The target was the KilA-N domain-containing protein from Enterobacterales.

Target sequence: MQYATIVIENTRVRSNEYGAYNLNDLHRAAISGGIAKEWQRPSQFLKADGVKEFVEEATRVLKVTLEQNQILKVVNGGNNRGTWAHEIIALRYASWLSAAFEVKVYQTFREFVLGHLSKFAQANKLELEYQSKKKRVSTAARIMNRWGVGGEKNHLESQRKLLANEIQMTIPDLLEGK

Starting minibinder: SDFEENQKFLNFIAKFIAAMQKAIKNGDEKEVKKLALDAKKFAKSIKGENAPIQKFIVYYFASKGLLAFDAKKKAQ

Modelled complex:
């Protein structure tokens, strides 16, 4: 998976080898797009209600595979200065910047879940229909086999012939005094 | 088989949604937490080629239920 950069509103949002995004780049992109204001810096986001708890929960979940500095890190100088955050925190920041983005994320996520659930339900319905039709075909094959190879046709034809002969024999026998 | 796993998955989802909605309506925090643990256990047991997506969907509904309950608690 490649995390070098992405472009939003003609602004590059840097990512590093751990998949973390530069939130200061994201802030600049959001300003350029007319979505965010100057005061909505990453430092203000980190102080906002509920964000500390969100970062703590994301850290708890992600520490299985990542070190703390790969989840959230502030770099104070140099070419890579800024707040670097794991994708999940970056999504939270973008949502804090834009209600429209937040709604779209939730709608897309909901549509993904419900779409797949619908496909699983359709697959189940299709499989049940297939099994039902397969059983009916198997039953028909057994019926046809009993009629032909199983001898039901020949048995009934023989009984039909036997009865016809008995009708004829009964009449002559009665006339002969039997 | 994937058909049998799909049936188990669909049955669990239907029952879980109904039970969680009832537990939230009744304010039954113990039942909400029990249902969330049941969902975690069920998700771990899912097998087959669709397991990653089915696990994700189970976690989605469990998380949605926990969040809905927390929101109801705060509104009171």
């Amino acid at each position: 998976m490649q995390y070098a950069t992405i472009v939003i509103e003609n602004t590059r949002v840097r990512s590093n080898e751990y998949g973390a995004y530069n939130l200061n780049d994201l802030h600049r992109a959001a300003i350029s797009g007319g979505i965010a204001k100057e005061w909505q810096r990453p430092s203000q986001f980190l102080k906002a209600d509920g964000v500390k708890e969100f970062v703590e929960e994301a850290t708890r979940v992600l520490k299985v595979t990542l070190e703390q500095n790969q989840i959230l890190k502030v770099v104070n100088g140099g070419n890579n200065r800024g707040t670097w955050a794991h994708e999940i925190i970056a999504l939270r920041y973008a949502s804090w910047l834009s209600a429209a983005f937040e709604v779209k994320v939730y709608q897309t996520f909901r549509e993904f879940v419900l779409g797949h659930l619908s496909k699983f339900a359709q697959a189940n319905k299709l499989e049940l229909e297939y099994q039902s039709k397969k059983k009916r075909v198997s039953t028909a094959a057994r019926i046809m086999n009993r009629w032909g190879v199983g001898g039901e046709k020949n048995h009934l034809e023989s009984q039909r012939k036997l009865l016809a002969n008995e009708i004829q024999m009964t009449i002559p026998d009665l006339l002969e005094g039997k | 088989s994937d058909f049998e796993e799909n049936q188990k998955f669909l049955n669990f989802i239907a029952k879980f949604i109904a039970a969680m909605q009832k537990a939230i309506k009744n304010g039954d925090e113990k039942e909400v937490k029990k249902l969330a643990l049941d969902a975690k256990k069920f998700a771990k047991s899912i097998k087959g080629e669709n397991a990653p997506i089915q696990k994700f969907i189970v976690y989605y509904f469990a998380s949605k239920g926990l969040l809905a309950f927390d929101a109801k608690k705060k509104a009171q």

All structures were modeled, so every effect on binding is a prediction rather than a measurement.

The first variant made the replacement F56->M in binder helix 3, where phenylalanine lay against target F109, F112 and V113. It ranked higher than the start and became the current lead. Methionine kept only F109 and F112, so the contacts did not explain the gain, though a flexible chain may fit this hydrophobic patch more easily.

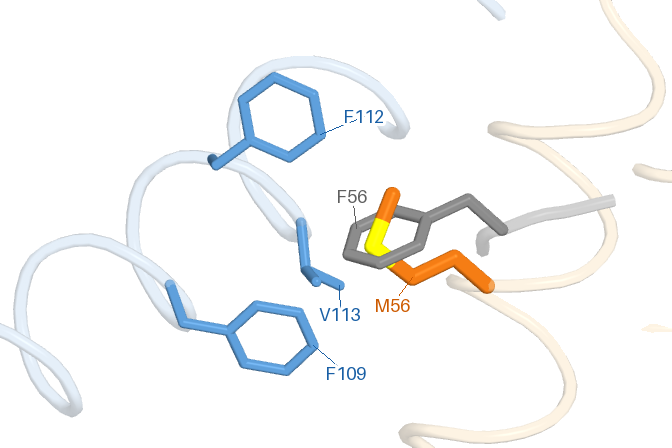
F56->M with target F109, F112 and V113 (old side chain gray, new orange, target blue). Each close-up shows one of several predicted models, with close polar atoms joined by dashes; the text follows the consensus of the predictions, so the two can differ.

Q7->K changed a helix 1 glutamine that grazed target N124 and L128. The variant came out far behind in the prediction. It could not be placed reliably on the target, and such marginal contacts offered no clear cause.

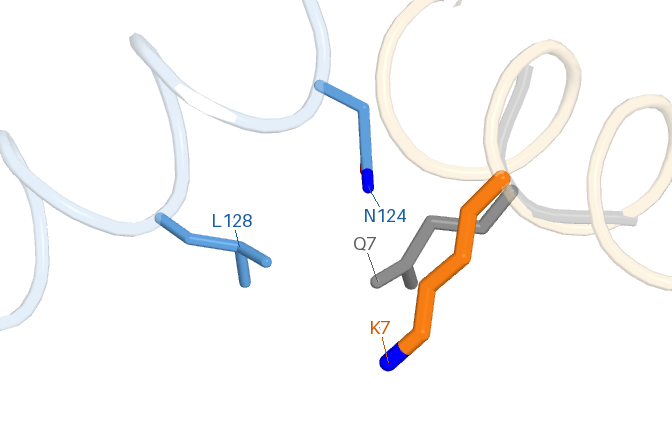
Q7->K overlaid on the earlier pose, with target N124 and L128.

A19->G, E31->K, E49->K and Y60->R were tested together. Only Y60, in helix 3, had steady target contacts, with F109 and V113. The combination was predicted to boost binding greatly, and all four replacements entered the current lead. Arginine kept V113 and formed a salt bridge with target E87. The binder shifted, bringing its L37, K40 and K55 against target V64, T65 and E17, respectively, while its I13, M56 and I57 lost their packing with target L117, F109 and H116. The new charge pair may have favored this pose, but the variant isolated no single replacement.

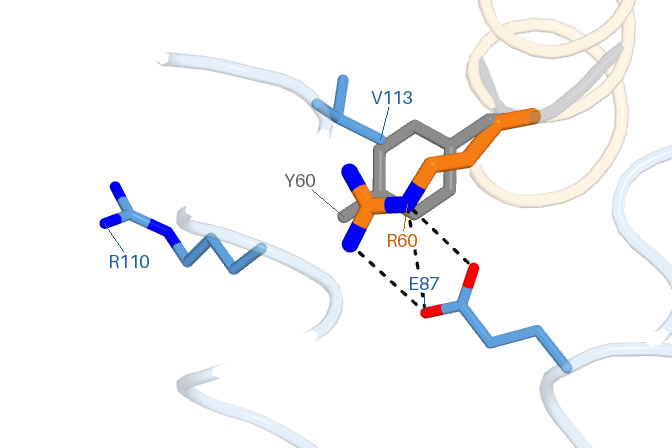
Y60->R with target E87, R110 and V113, the old binder overlaid on the new pose.

The next variant combined A14->K, L37->K, R60->Y and K64->Q. On the target, L37 had touched V64, R60 had engaged E87 and V113, and K64 had brushed E87 and Y106; A14 had no steady partner. It ranked far lower. Tyrosine returned to target F109 and V113, the other new residues made no stable contact, and the binder slid back toward its earlier contacts, releasing target T65 and E17. Losing the E87 salt bridge probably contributed.

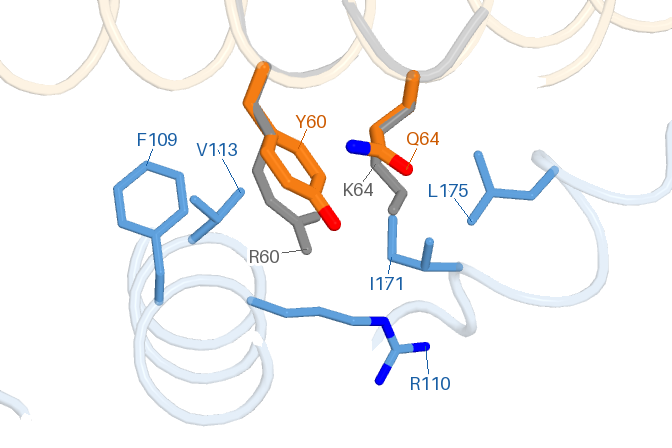
R60->Y and K64->Q with target F109, R110, V113, I171 and L175, the old binder overlaid on the new pose.

L10->P, L37->Q, S63->E and L67->E spanned all three helices. L10 had contacted target F120, A121 and N124, L37 target V64, and L67 target V61, L62 and I88, while S63 hydrogen-bonded to target H86. The predicted effect was strongly negative, and no dependable pose emerged. Proline may have distorted helix 1, and polar residues likely suited the hydrophobic sites poorly, but these effects were inseparable.

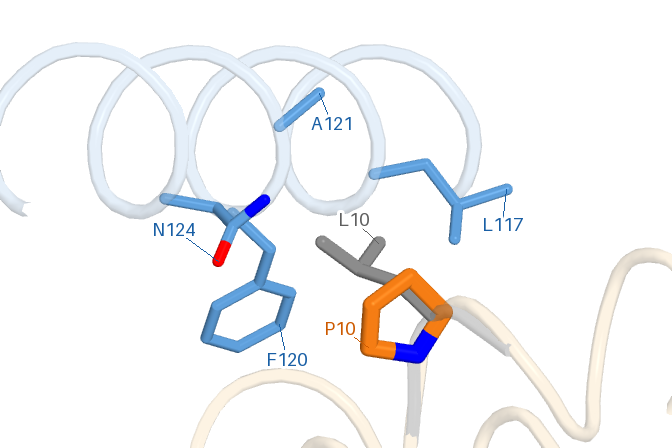
L10->P overlaid on the earlier pose, with target L117, F120, A121 and N124.

N11->K altered a helix 1 residue with no persistent target contact. It was predicted to diminish binding sharply. Lysine also found no partner, yet the pose moved: binder M56 and R60 met target F109, and contacts with target V64, T65 and E17 were lost. Nothing local explained the shift.

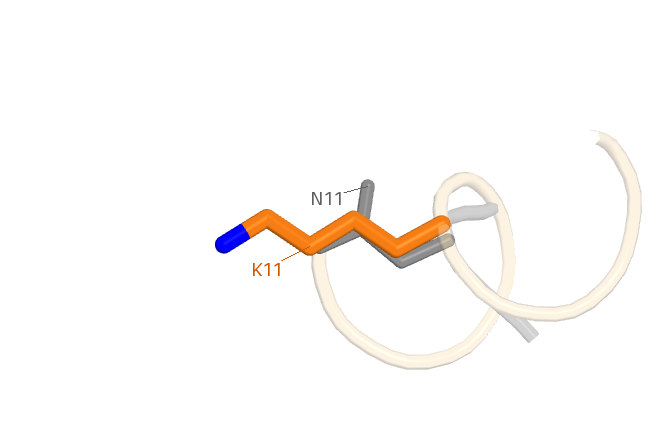
N11->K, with no target residue near enough to draw.

R60->Y alone replaced the binder arginine that paired with target E87 and touched V113. This variant came out far behind the current lead in the prediction. Tyrosine settled against target F109 and V113, and the binder again shifted away from target V64, T65 and E17. This isolated position 60 and suggested that its salt bridge helped hold the newer pose.

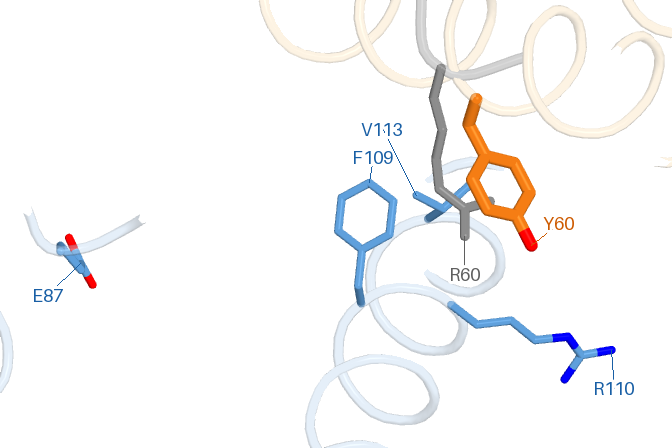
R60->Y with target E87, F109, R110 and V113.

L10->F, L37->K, R60->K and L66->F followed. L10 had met target F120, A121 and N124, L37 target V64, R60 target E87 and V113, and L66 target T65. The variant ranked far lower and lacked a reliable placement. Lysine preserved the charge at position 60 but may lack arginine's reach; crowding by the phenylalanines or a charge beside V64 could equally have been responsible.

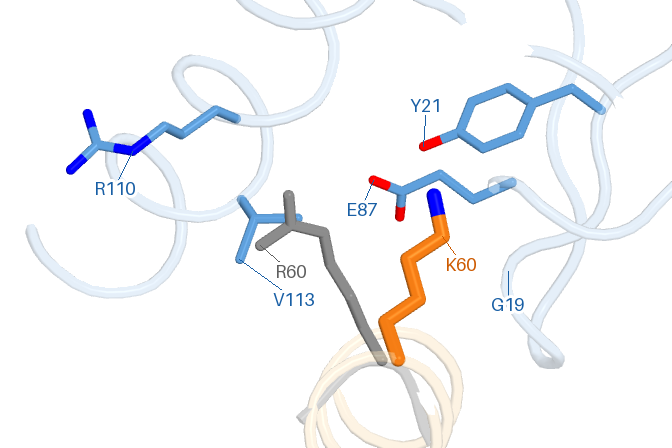
R60->K overlaid on the earlier pose, with target G19, Y21, E87, R110 and V113.

In helix 2, K40->Y replaced a lysine resting on target T65. The predicted effect was negative. Tyrosine retained T65 and binder K33 reached target V64, but binder M56 lost target G19 and I57 lost target F120. Accommodating the ring may have loosened helix 3.

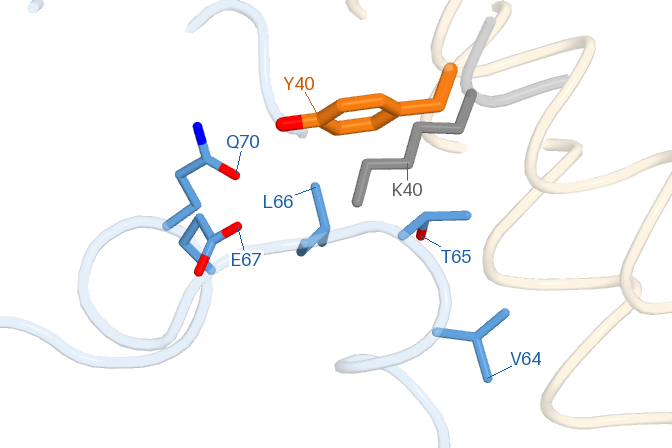
K40->Y with target V64, T65, L66, E67 and Q70.

Another variant joined N6->E, F9->W, K44->V and K55->R. N6 had hydrogen-bonded to the backbone of target F120, F9 had touched target L117 and F120, and K44 and K55 had formed salt bridges with target E67 and E17, respectively. The set was predicted to diminish binding greatly. Its placement was uncertain, leaving lost polar pairings and tryptophan's bulk as possible causes.

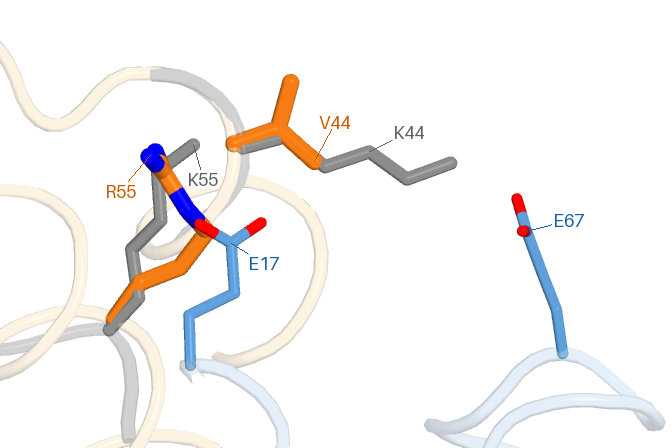
K55->R and K44->V overlaid on the earlier pose, with target E17 and E67.

F9->V and K40->W changed the ring against target L117 and F120 and the lysine against target T65. The pair ranked far lower, with no trustworthy pose. Valine may have left a gap, while tryptophan, like tyrosine, may have fitted position 40 poorly.

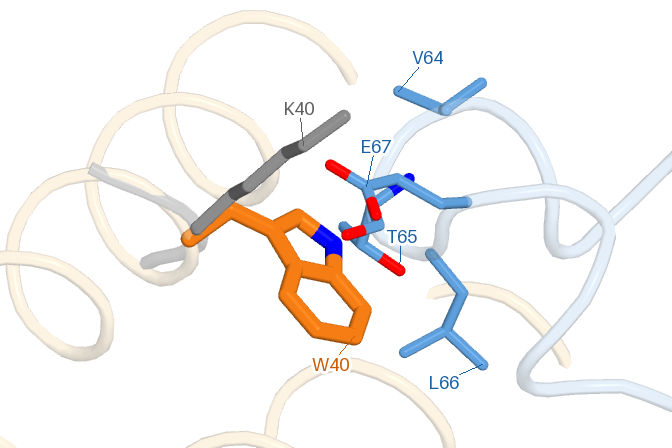
K40->W overlaid on the earlier pose, with target V64, T65, L66 and E67.

N6->I replaced the helix 1 asparagine that lay against target F120 and bonded to its backbone. The predicted effect was large and negative. No convincing complex was obtained, plausibly because isoleucine's side chain cannot form that hydrogen bond.

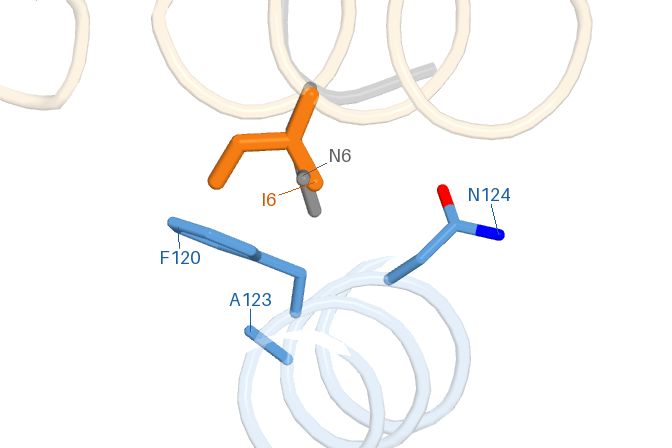
N6->I overlaid on the earlier pose, with target F120, A123 and N124.

N6->F revisited that F120 contact alongside L66->M, at a helix 3 leucine touching target T65. The variant came out far behind in the prediction, its pose unresolved. Loss of the hydrogen bond would fit every N6 replacement tried, although L66->M might have contributed.

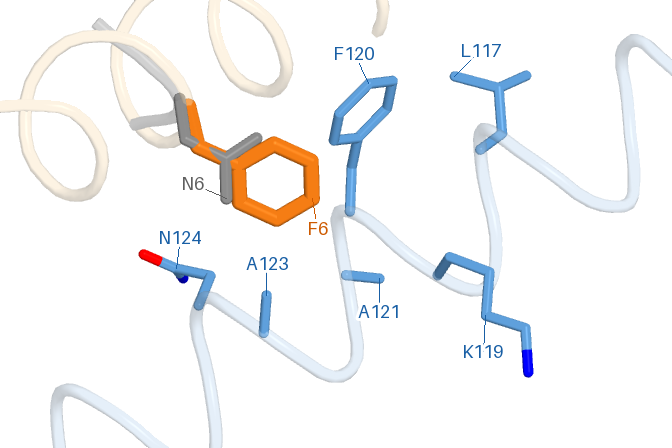
N6->F overlaid on the earlier pose, with target L117, K119, F120, A121, A123 and N124.

R60->L put leucine at the binder position contacting target E87 and V113. It ranked far lower and could not be positioned with confidence. Leucine might suit V113 but, like tyrosine, cannot pair with the charge of E87.

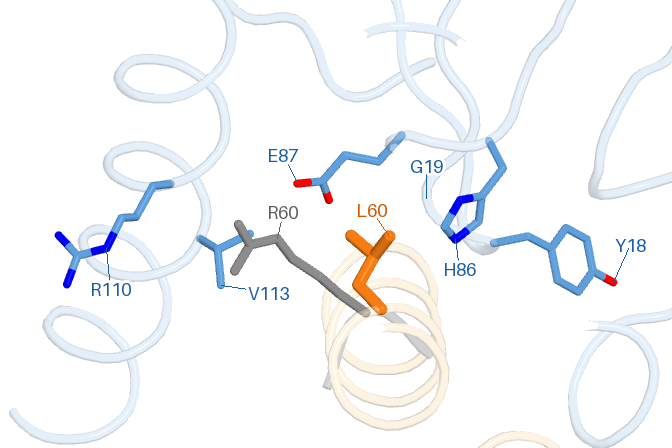
R60->L overlaid on the earlier pose, with target Y18, G19, H86, E87, R110 and V113.

Q54->M exchanged a helix 3 glutamine lying against target F120. It was predicted to diminish binding substantially. No reliable pose was available to explain why a similarly sized, less polar residue fared poorly.

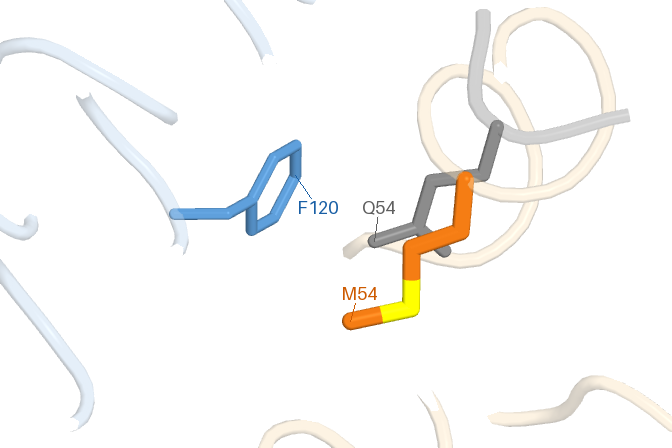
Q54->M with target F120.

I13->W enlarged a helix 1 residue that only skimmed target L117. The predicted effect was strongly negative. The binder's position was ill defined, perhaps because the indole ring lacked room.

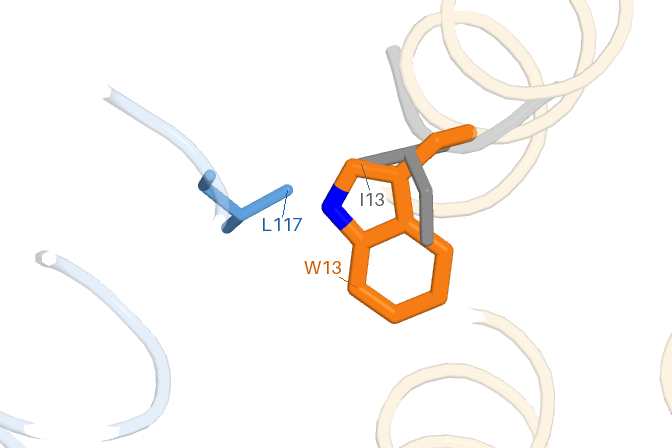
I13->W overlaid on the earlier pose, with target L117.

A18->K and K55->R changed a helix 1 alanine without steady target contact and the helix 3 lysine paired with target E17. The variant came out ahead in the prediction and became the current lead. K18 found no stable partner, while R55 kept the salt bridge. Arginine may engage the carboxylate more favorably, but the contacts were unchanged and neither replacement was tested alone.

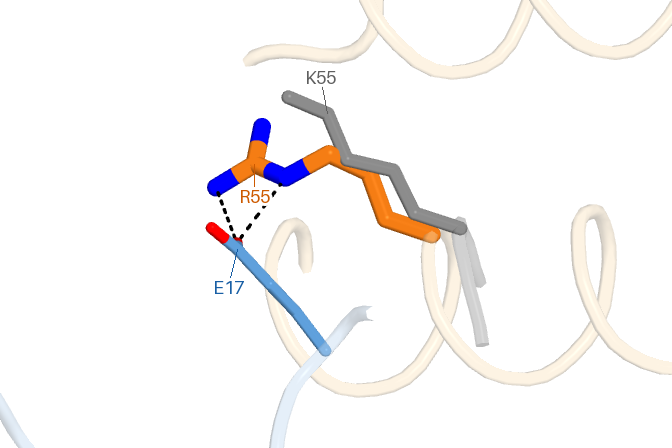
K55->R with target E17.

This design was the best overall and ranked far higher than the start. It carried A18->K, A19->G, E31->K, E49->K, K55->R, F56->M and Y60->R, and its interface was modeled with confidence.

Final sequence: SDFEENQKFLNFIAKFIKGMQKAIKNGDEKKVKKLALDAKKFAKSIKGKNAPIQRMIVYRFASKGLLAFDAKKKAQ

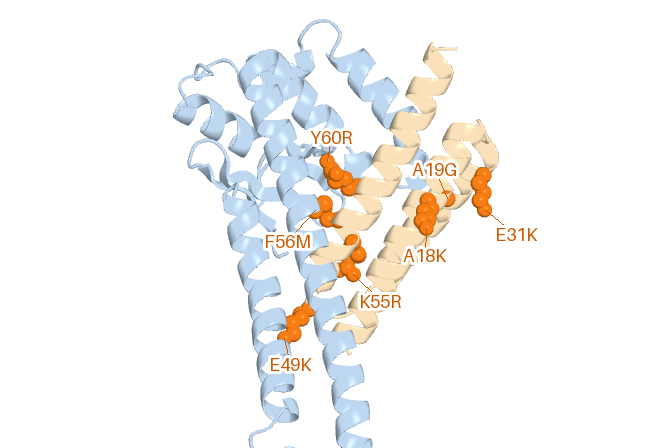
The final complex, with the target pale blue, the binder pale orange and side chains differing from the start as orange spheres.

The predictions favored a binder that covered the target's F112, V113, L117 and F120 with hydrophobic side chains, supplied by F9, L10, I53, M56, I57 and F61. Beside target F120, they preferred the amides of binder N6, with its hydrogen bond to the target backbone, and Q54. Arginine at binder position 60, paired with target E87, was the best-supported gain. Positive residues at 55 and 40 complemented target E17 and E67. In the final model, binder L37, L66 and L67 covered a second hydrophobic patch at target V61, L62, V64 and I88, S63 hydrogen-bonded to target H86, and D70 and K74 paired with target R60 and E57.

The predictions disfavored tyrosine or leucine at binder position 60, hydrophobic replacements at 6 and 54, large rings at 13 and 40, and lysine at 7 or 11, even though those two positions had little or no contact with the target.